The surface this nanobody covered was a compact patch on an SCP2 domain-containing protein from a Candidatus Melainabacteria bacterium: a short, largely hydrophobic helix, a strand, and a loop leading into another helix. All structures and binding effects described here came from computation rather than experiment.

The target sequence: MPYFTNTDELYTVMDRLWTYIKSEEEICGKLLGSKLVVRFKYKDPDGVITIDGSDGQELRFHFGDCEIQPDVEMTMKSDVAHNFWLGKEPPAVALLQGRIVSKGPVHKALALLPVIKPTFKIYPSIYEENSSKSA

The starting nanobody, numbered sequentially rather than by an antibody scheme: QVQLVESGGGLVQAGGSLRLSCAASGSTYGLAVMGWYRQAPGKQRDFLAVIAESGIPYYADSVKGRFTISRDNAKNTAYLQMNSLKVEDTAVYYCAARDRRGTGRIYWGQGTQVTVSS

Folding the sequences together gives this model.
């Protein structure tokens, strides 16, 4: 069973997640320090999320296609993304085994893992709130 | 062209230790991840460990606590320290890597035999 039934559900959960991350000053500030633009291309369901920290001042995120050029682009099934945010999918393993396919200097994105790791404990409640309320 | 060459395999008695090395050459873009697999006769190739360029390692449950992966980025070399070896660890050990290009293929070494005698 996929963890996301459609793209709207995927975007709803990811919007809540990235809104939380943006509100956390310490996490957001460290992400802004990277000045990276990271694009996630999800499959099953399909979705595109672009996280833009390029100006070093405001973290912006965009759903769907956009004209911003990413520094790093990562493609994966949406279930892989879900397991990552649960802390159950180490990105180095996923990259080696091909569950994540990347373009650009992926080592820069991997260096941000310690910054976002505290969010793993919050993600289950973000996901469960959205999916459990469908009834 | 990235080439991976394993070394350090051989015969070792149960309870012993062995250190494998994997030297990478020809990497124009750098290696995002380097890892180790093994394949025993008649079995599928099993993942053992991977290490990111940052030095953060991950292990399969079957070897956690006994095996340690490390890498020297200046030498483009990964290591697998294997302690408390068991007869069940007998296999051909393969190094694998992916470079930073994203669309790059997985690179494999030719493998090195490790034989653990009782």
């Amino acid at each position: 069973m996929p963890y996301f039934t459609n793209t709207d559900e995927l975007y709803t959960v990811m919007d809540r997640l990235w809104t939380y991350i943006k509100s956390e000053e310490e996490i957001c500030g460290k992400l802004l320090g990277s000045k990276l633009v990271v694009r996630f291309k999800y499959k099953d369901p399909d979705g595109v999320i672009t996280i833009d920290g390029s100006d070093g001042q405001e973290l912006r995120f965009h759903f769907g296609d956009c004209e911003i050029q990413p520094d790093v682009e990562m493609t994966m099934k949406s279930d892989v993304a879900h397991n990552f945010w649960l802390g159950k999918e180490p990105p180095a393993v996923a990259l080696l085994q091909g569950r994540i396919v990347s373009k650009g200097p992926v080592h820069k994105a991997l260096a941000l893992l310690p910054v976002i790791k505290p969010t793993f404990k919050i993600y289950p409640s973000i996901y469960e709130e959205n999916s459990s309320k469908s009834a | 062209q990235v080439q991976l060459v394993e070394s350090g395999g051989g015969l070792v008695q149960a309870g012993g230790s062995l250190r494998l090395s994997c030297a990478a050459s020809g990497s124009t873009y750098g290696l995002a991840v380097m890892g180790w697999y093994r394949q025993a006769p008649g079995k599928q190739r099993d993942f053992l460990a991977v290490i990111a360029e940052s030095g953060i390692p991950y292990y399969a449950d079957s070897v956690k606590g006994r095996f340690t992966i490390s890498r020297d980025n200046a030498k483009n070399t990964a290591y697998l320290q294997m302690n408390s070896l068991k007869v069940e660890d007998t296999a051909v050990y393969y190094c694998a890597a992916r470079d930073r290009r994203g669309t790059g293929r997985i690179y494999w070494g030719q493998g090195t035999q490790v034989t653990v005698s009782s």

In the starting model, the binder's Val33, Tyr37, Phe47, Val50 and Arg98 gathered around the target's Leu96, while CDR3 reached toward the target's Ser102 and His107.

The first trial, p.Gly35Asp, sharply lowered predicted affinity relative to the starting design. Gly35, in CDR1, had only grazed the target's Leu96, and the variant could not be placed reliably on the target. A charged group was probably hard to accommodate so close to a hydrophobic contact.

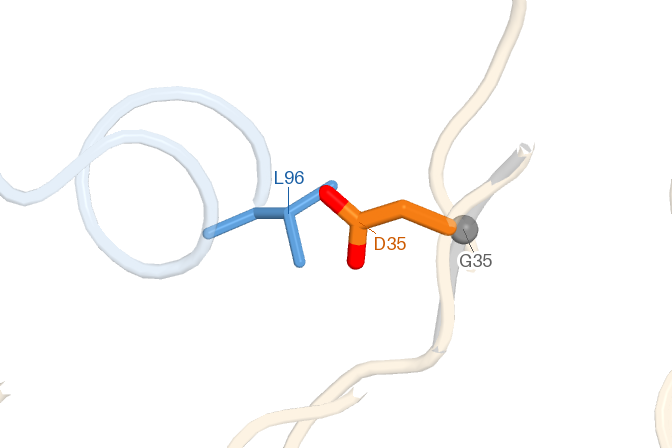
The p.Gly35Asp variant overlaid on the earlier pose near the target's Leu96, with the old residue gray, the new one orange and target residues blue. The close-ups each come from a single predicted structure, whose polar contacts are dashed; some don't hold up in repeat predictions, and the text doesn't count them.

With p.Val33Phe/p.Val50Tyr, the predicted advantage went heavily to the starting design. Both valines, in CDR1 and CDR2, had rested against the target's Ala92 and Leu96, with Val50 also reaching Val93. No convincing complex emerged. The rings may have crowded the helix, though neither could be blamed individually.

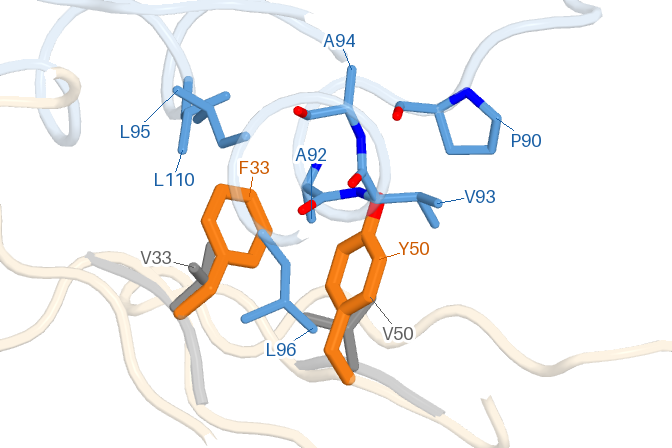
The p.Val33Phe/p.Val50Tyr variant overlaid on the earlier pose, with target residues including Ala92, Val93 and Leu96.

When p.Glu53Ile was made in CDR2, modelled recognition of the target improved. Both side chains touched the target's His107, but isoleucine may have offered the ring a nonpolar surface without the cost of partly burying a charge. The binder's Thr103 also gained contact with the target's Leu95 and hydrogen bonds to its Ser102. This became the best design so far.

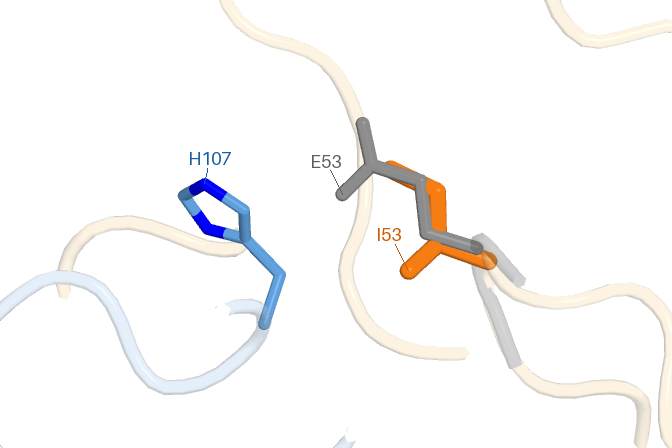
The p.Glu53Ile substitution beside the target's His107.

The p.Arg98Asn variant was predicted to be a much weaker binder than the best design so far. Arg98, in CDR3, had lain against the target's Leu96 and hydrogen-bonded to the backbone of Leu95 and Leu96. Asparagine, apparently too short for that job, only brushed the target's Leu95 and Ser102. The binder's Thr103 lost contacts too, and new hydrogen bonds from its Tyr37 and Gly104 did not compensate.

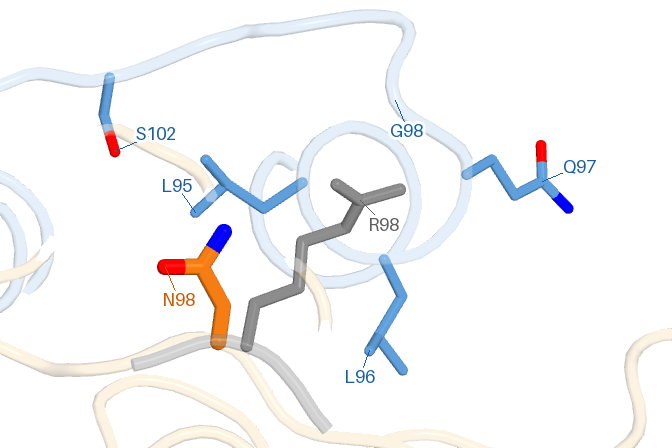
The p.Arg98Asn substitution, with target residues including Leu95, Leu96 and Ser102.

Next came p.Tyr58Ser/p.Ile106Pro, which greatly reduced computed affinity. In CDR2, Tyr58 had covered the target's Pro90 and Val93, whereas serine reached only Pro90. In CDR3, proline skimmed the target's Leu96 just as isoleucine had, but the loop lost backbone bonds to the target's Ser102 and Gly104. Lost packing or a proline-distorted loop could have been responsible.

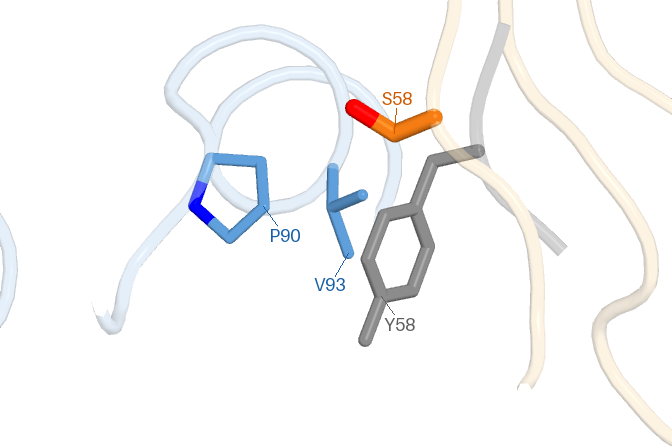
The p.Tyr58Ser substitution beside the target's Pro90 and Val93.

Against p.Val33Leu/p.Tyr58Leu, the best design so far held a wide predicted lead. Val33 had nestled against the target's Ala92, Leu95 and Leu96, and Tyr58 against its Pro90 and Val93. The variant had no dependable binding position. Both replacements were hydrophobic, which suggested a problem of shape at one site or both.

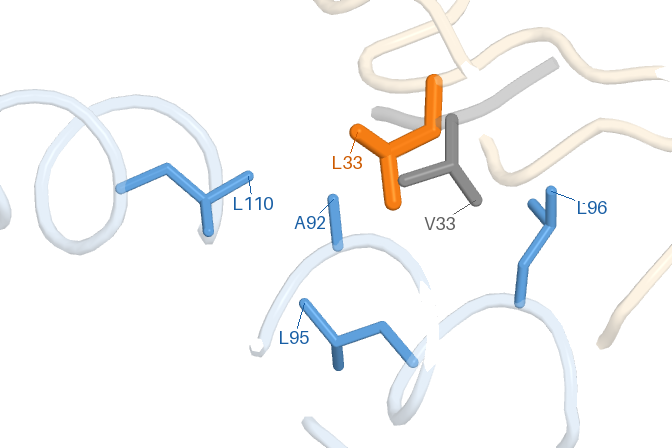
The p.Val33Leu substitution, with the target's Ala92, Leu95, Leu96 and Leu110.

With p.Ala52Val in CDR2, predicted recognition deteriorated badly. Alanine had scarcely met the target's Ala92, while valine pressed against both Ala92 and Leu110. Meanwhile, CDR3 lost backbone bonds to the target's Gly104 and Val106, along with its contact with Leu95. The extra bulk may have wedged the partners apart.

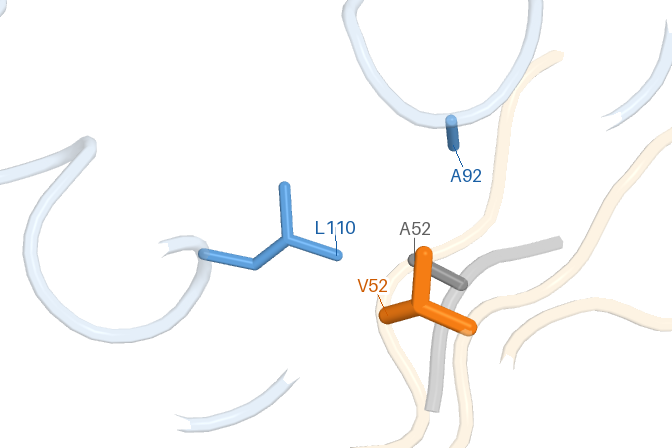
The p.Ala52Val substitution beside the target's Ala92 and Leu110.

The p.Gly102Asp variant was a stronger binder in the model than the best design so far. This CDR3 glycine had lightly touched the target's Ser102 and Gly104, whereas aspartate lay against its Lys103, where opposite charges plausibly helped. The binder's Arg101 gained contact with the target's Pro105, although its Thr103 gave up a hydrogen bond to the target's Ser102. Asp102 was carried forward with Ile53.

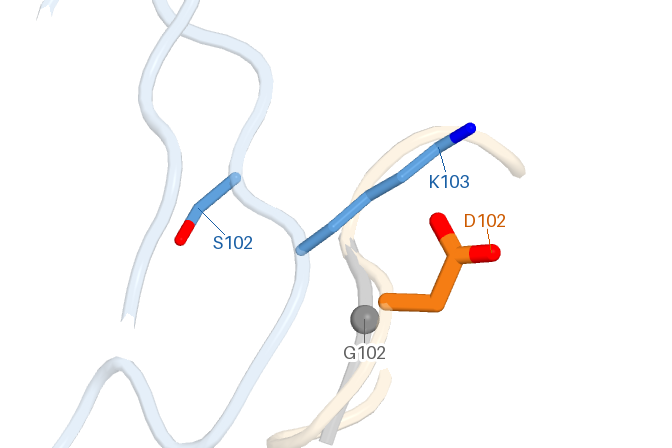
The p.Gly102Asp substitution near the target's Ser102 and Lys103.

One position along, p.Thr103Asn lowered predicted affinity. Threonine had touched the target's Leu95 and bonded to the backbone of its Ser102. Asparagine kept the Leu95 contact and the backbone pairing, traded its other Ser102 bond for bonds to the backbone of the target's Leu95 and Ile100, and packed against its Val101 and Ser102. These richer contacts did not explain the decline.

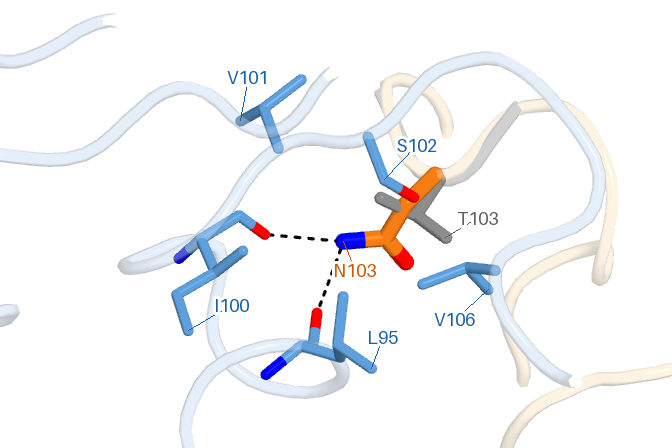
The p.Thr103Asn substitution, with target residues including Leu95, Ile100, Val101 and Ser102.

The computed comparison with p.Tyr58Ile/p.Arg98Leu strongly favored the best design so far. Ile58 kept contact with the target's Pro90 and Val93 but not Ala92. Leu98 touched the target's Leu95 and Leu96, but its side chain could not supply arginine's hydrogen bonds, and the binder's Val33 lost its hold on Ala92 and Leu95. The missing bonds were a plausible cause, although the pairing left this open.

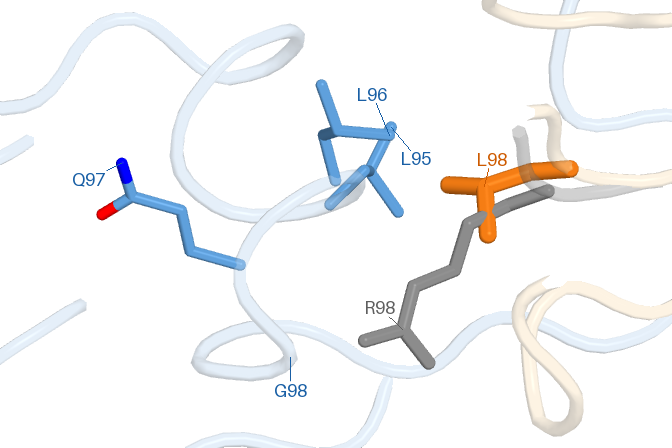
The p.Arg98Leu substitution, with target residues including Leu95 and Leu96.

Once p.Val50Trp was introduced, modelled recognition fell steeply. Valine had fitted against the target's Ala92, Val93 and Leu96, and with tryptophan no credible docking arrangement was found. As with the earlier tyrosine here, the ring was probably too large.

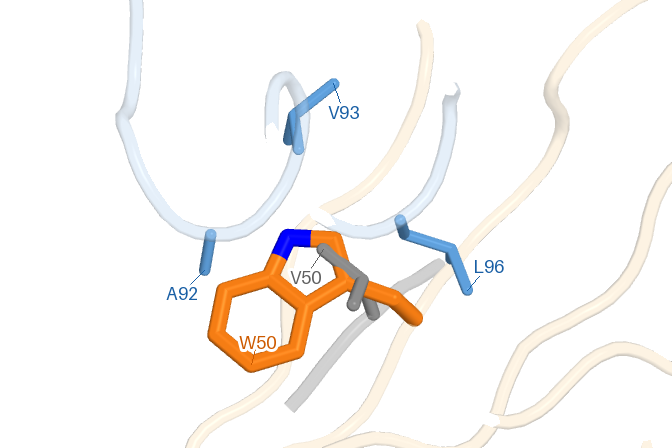
The p.Val50Trp substitution, with the target's Ala92, Val93 and Leu96.

The p.Tyr58Asn variant was predicted to bind about as well as the best design so far, and was not kept. Asparagine lost tyrosine's contact with the target's Ala92 but still met Pro90 and Val93. The ring therefore seemed dispensable, hinting that the earlier losses involving position 58 may have owed more to the accompanying substitutions.

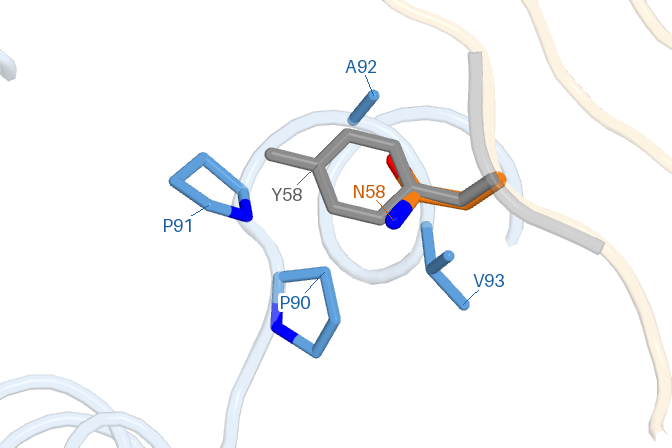
The p.Tyr58Asn substitution, with target residues including Pro90, Ala92 and Val93.

The substitution p.Val33Trp cut predicted affinity drastically. Where valine had sat against the target's Ala92, Leu95 and Leu96, tryptophan left the complex without a trustworthy pose. Together with the phenylalanine and leucine variants, this suggested little spare room at position 33.

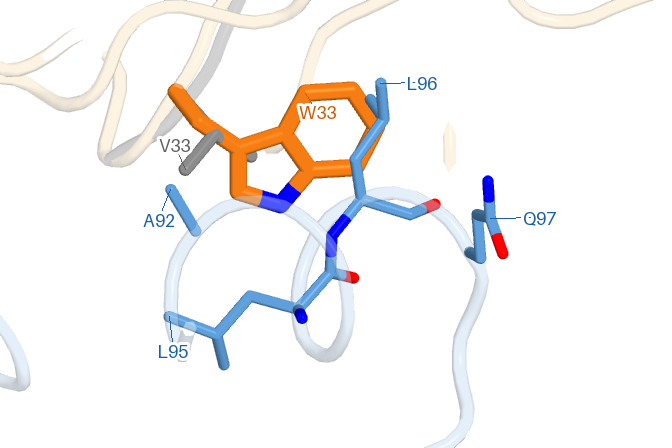
The p.Val33Trp variant overlaid on the earlier pose, with target residues including Ala92, Leu95 and Leu96.

For p.Arg100Val/p.Arg101Leu in CDR3, the predicted advantage went to the variant. Val100 kept arginine's contact with the target's His107, added one with Pro105, and made a backbone bond to Val106 that arginine had also made in an earlier model. Leu101 preserved the backbone bond to the target's Gly104 and the contact with Pro105. Nonpolar side chains may have suited the proline, and shedding positive charge near the target's Lys103 may have helped, but the individual contributions were not separated. Both were carried forward.

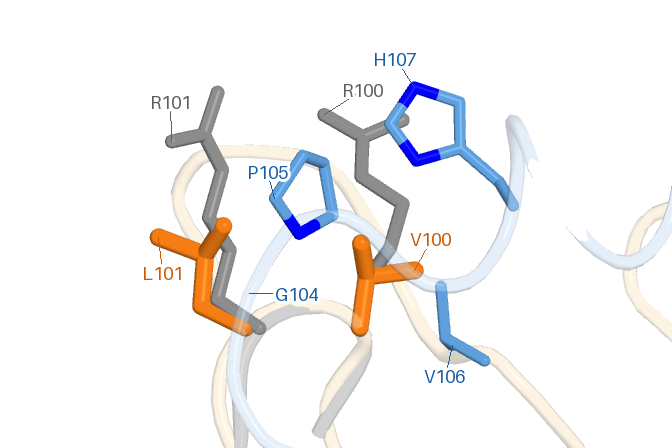
The p.Arg100Val/p.Arg101Leu substitutions along the target's Gly104, Pro105, Val106 and His107.

With p.Ile106Leu, also in CDR3, computed recognition continued essentially unaltered. Either isomer made only glancing contact with the target's Leu96, so the swap probably had little to disturb. Isoleucine stayed.

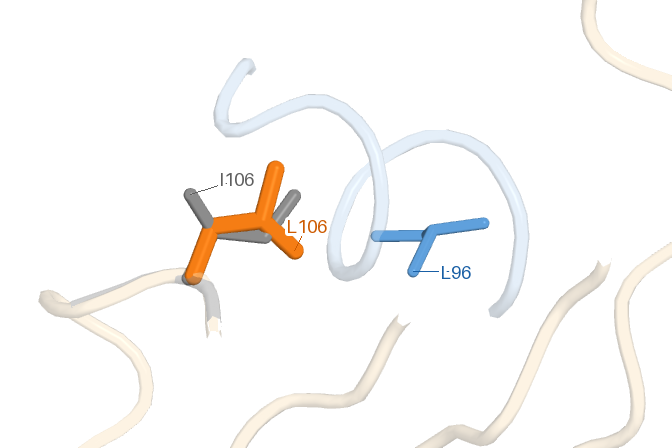
The p.Ile106Leu substitution near the target's Leu96.

The best design overall carried p.Glu53Ile/p.Arg100Val/p.Arg101Leu/p.Gly102Asp. It was predicted to bind far better than the starting nanobody, with a confidently modelled interface.

Its sequence: QVQLVESGGGLVQAGGSLRLSCAASGSTYGLAVMGWYRQAPGKQRDFLAVIAISGIPYYADSVKGRFTISRDNAKNTAYLQMNSLKVEDTAVYYCAARDVLDTGRIYWGQGTQVTVSS

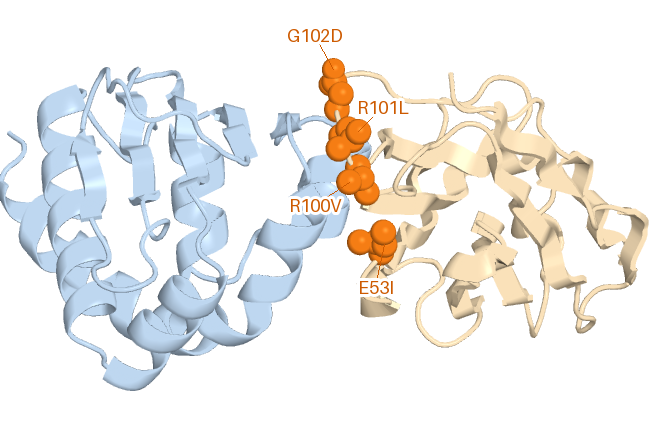
The final complex, with the target pale blue, the binder pale orange and the side chains that differ from the start as orange spheres.

Against this target, the predictions favored a close hydrophobic fit around the helix bearing Ala92, Val93, Leu95 and Leu96. On the binder, that meant valines at 33 and 50, flanked by Tyr37 and Phe47, with Arg98 bonding to the helix backbone. Position 58 accepted tyrosine or asparagine, and 106 isoleucine or leucine.

Further along, they favored binder Ile53 against the target's His107, and a CDR3 that paired with the target's backbone from Ser102 to Val106. That loop did best with nonpolar Val100 and Leu101 together beside the target's Pro105, acidic Asp102 beside its Lys103, and threonine at binder position 103. The changes to avoid were extra bulk at binder positions 33, 50 and 52, an acid at 35, and loss of the arginine at 98.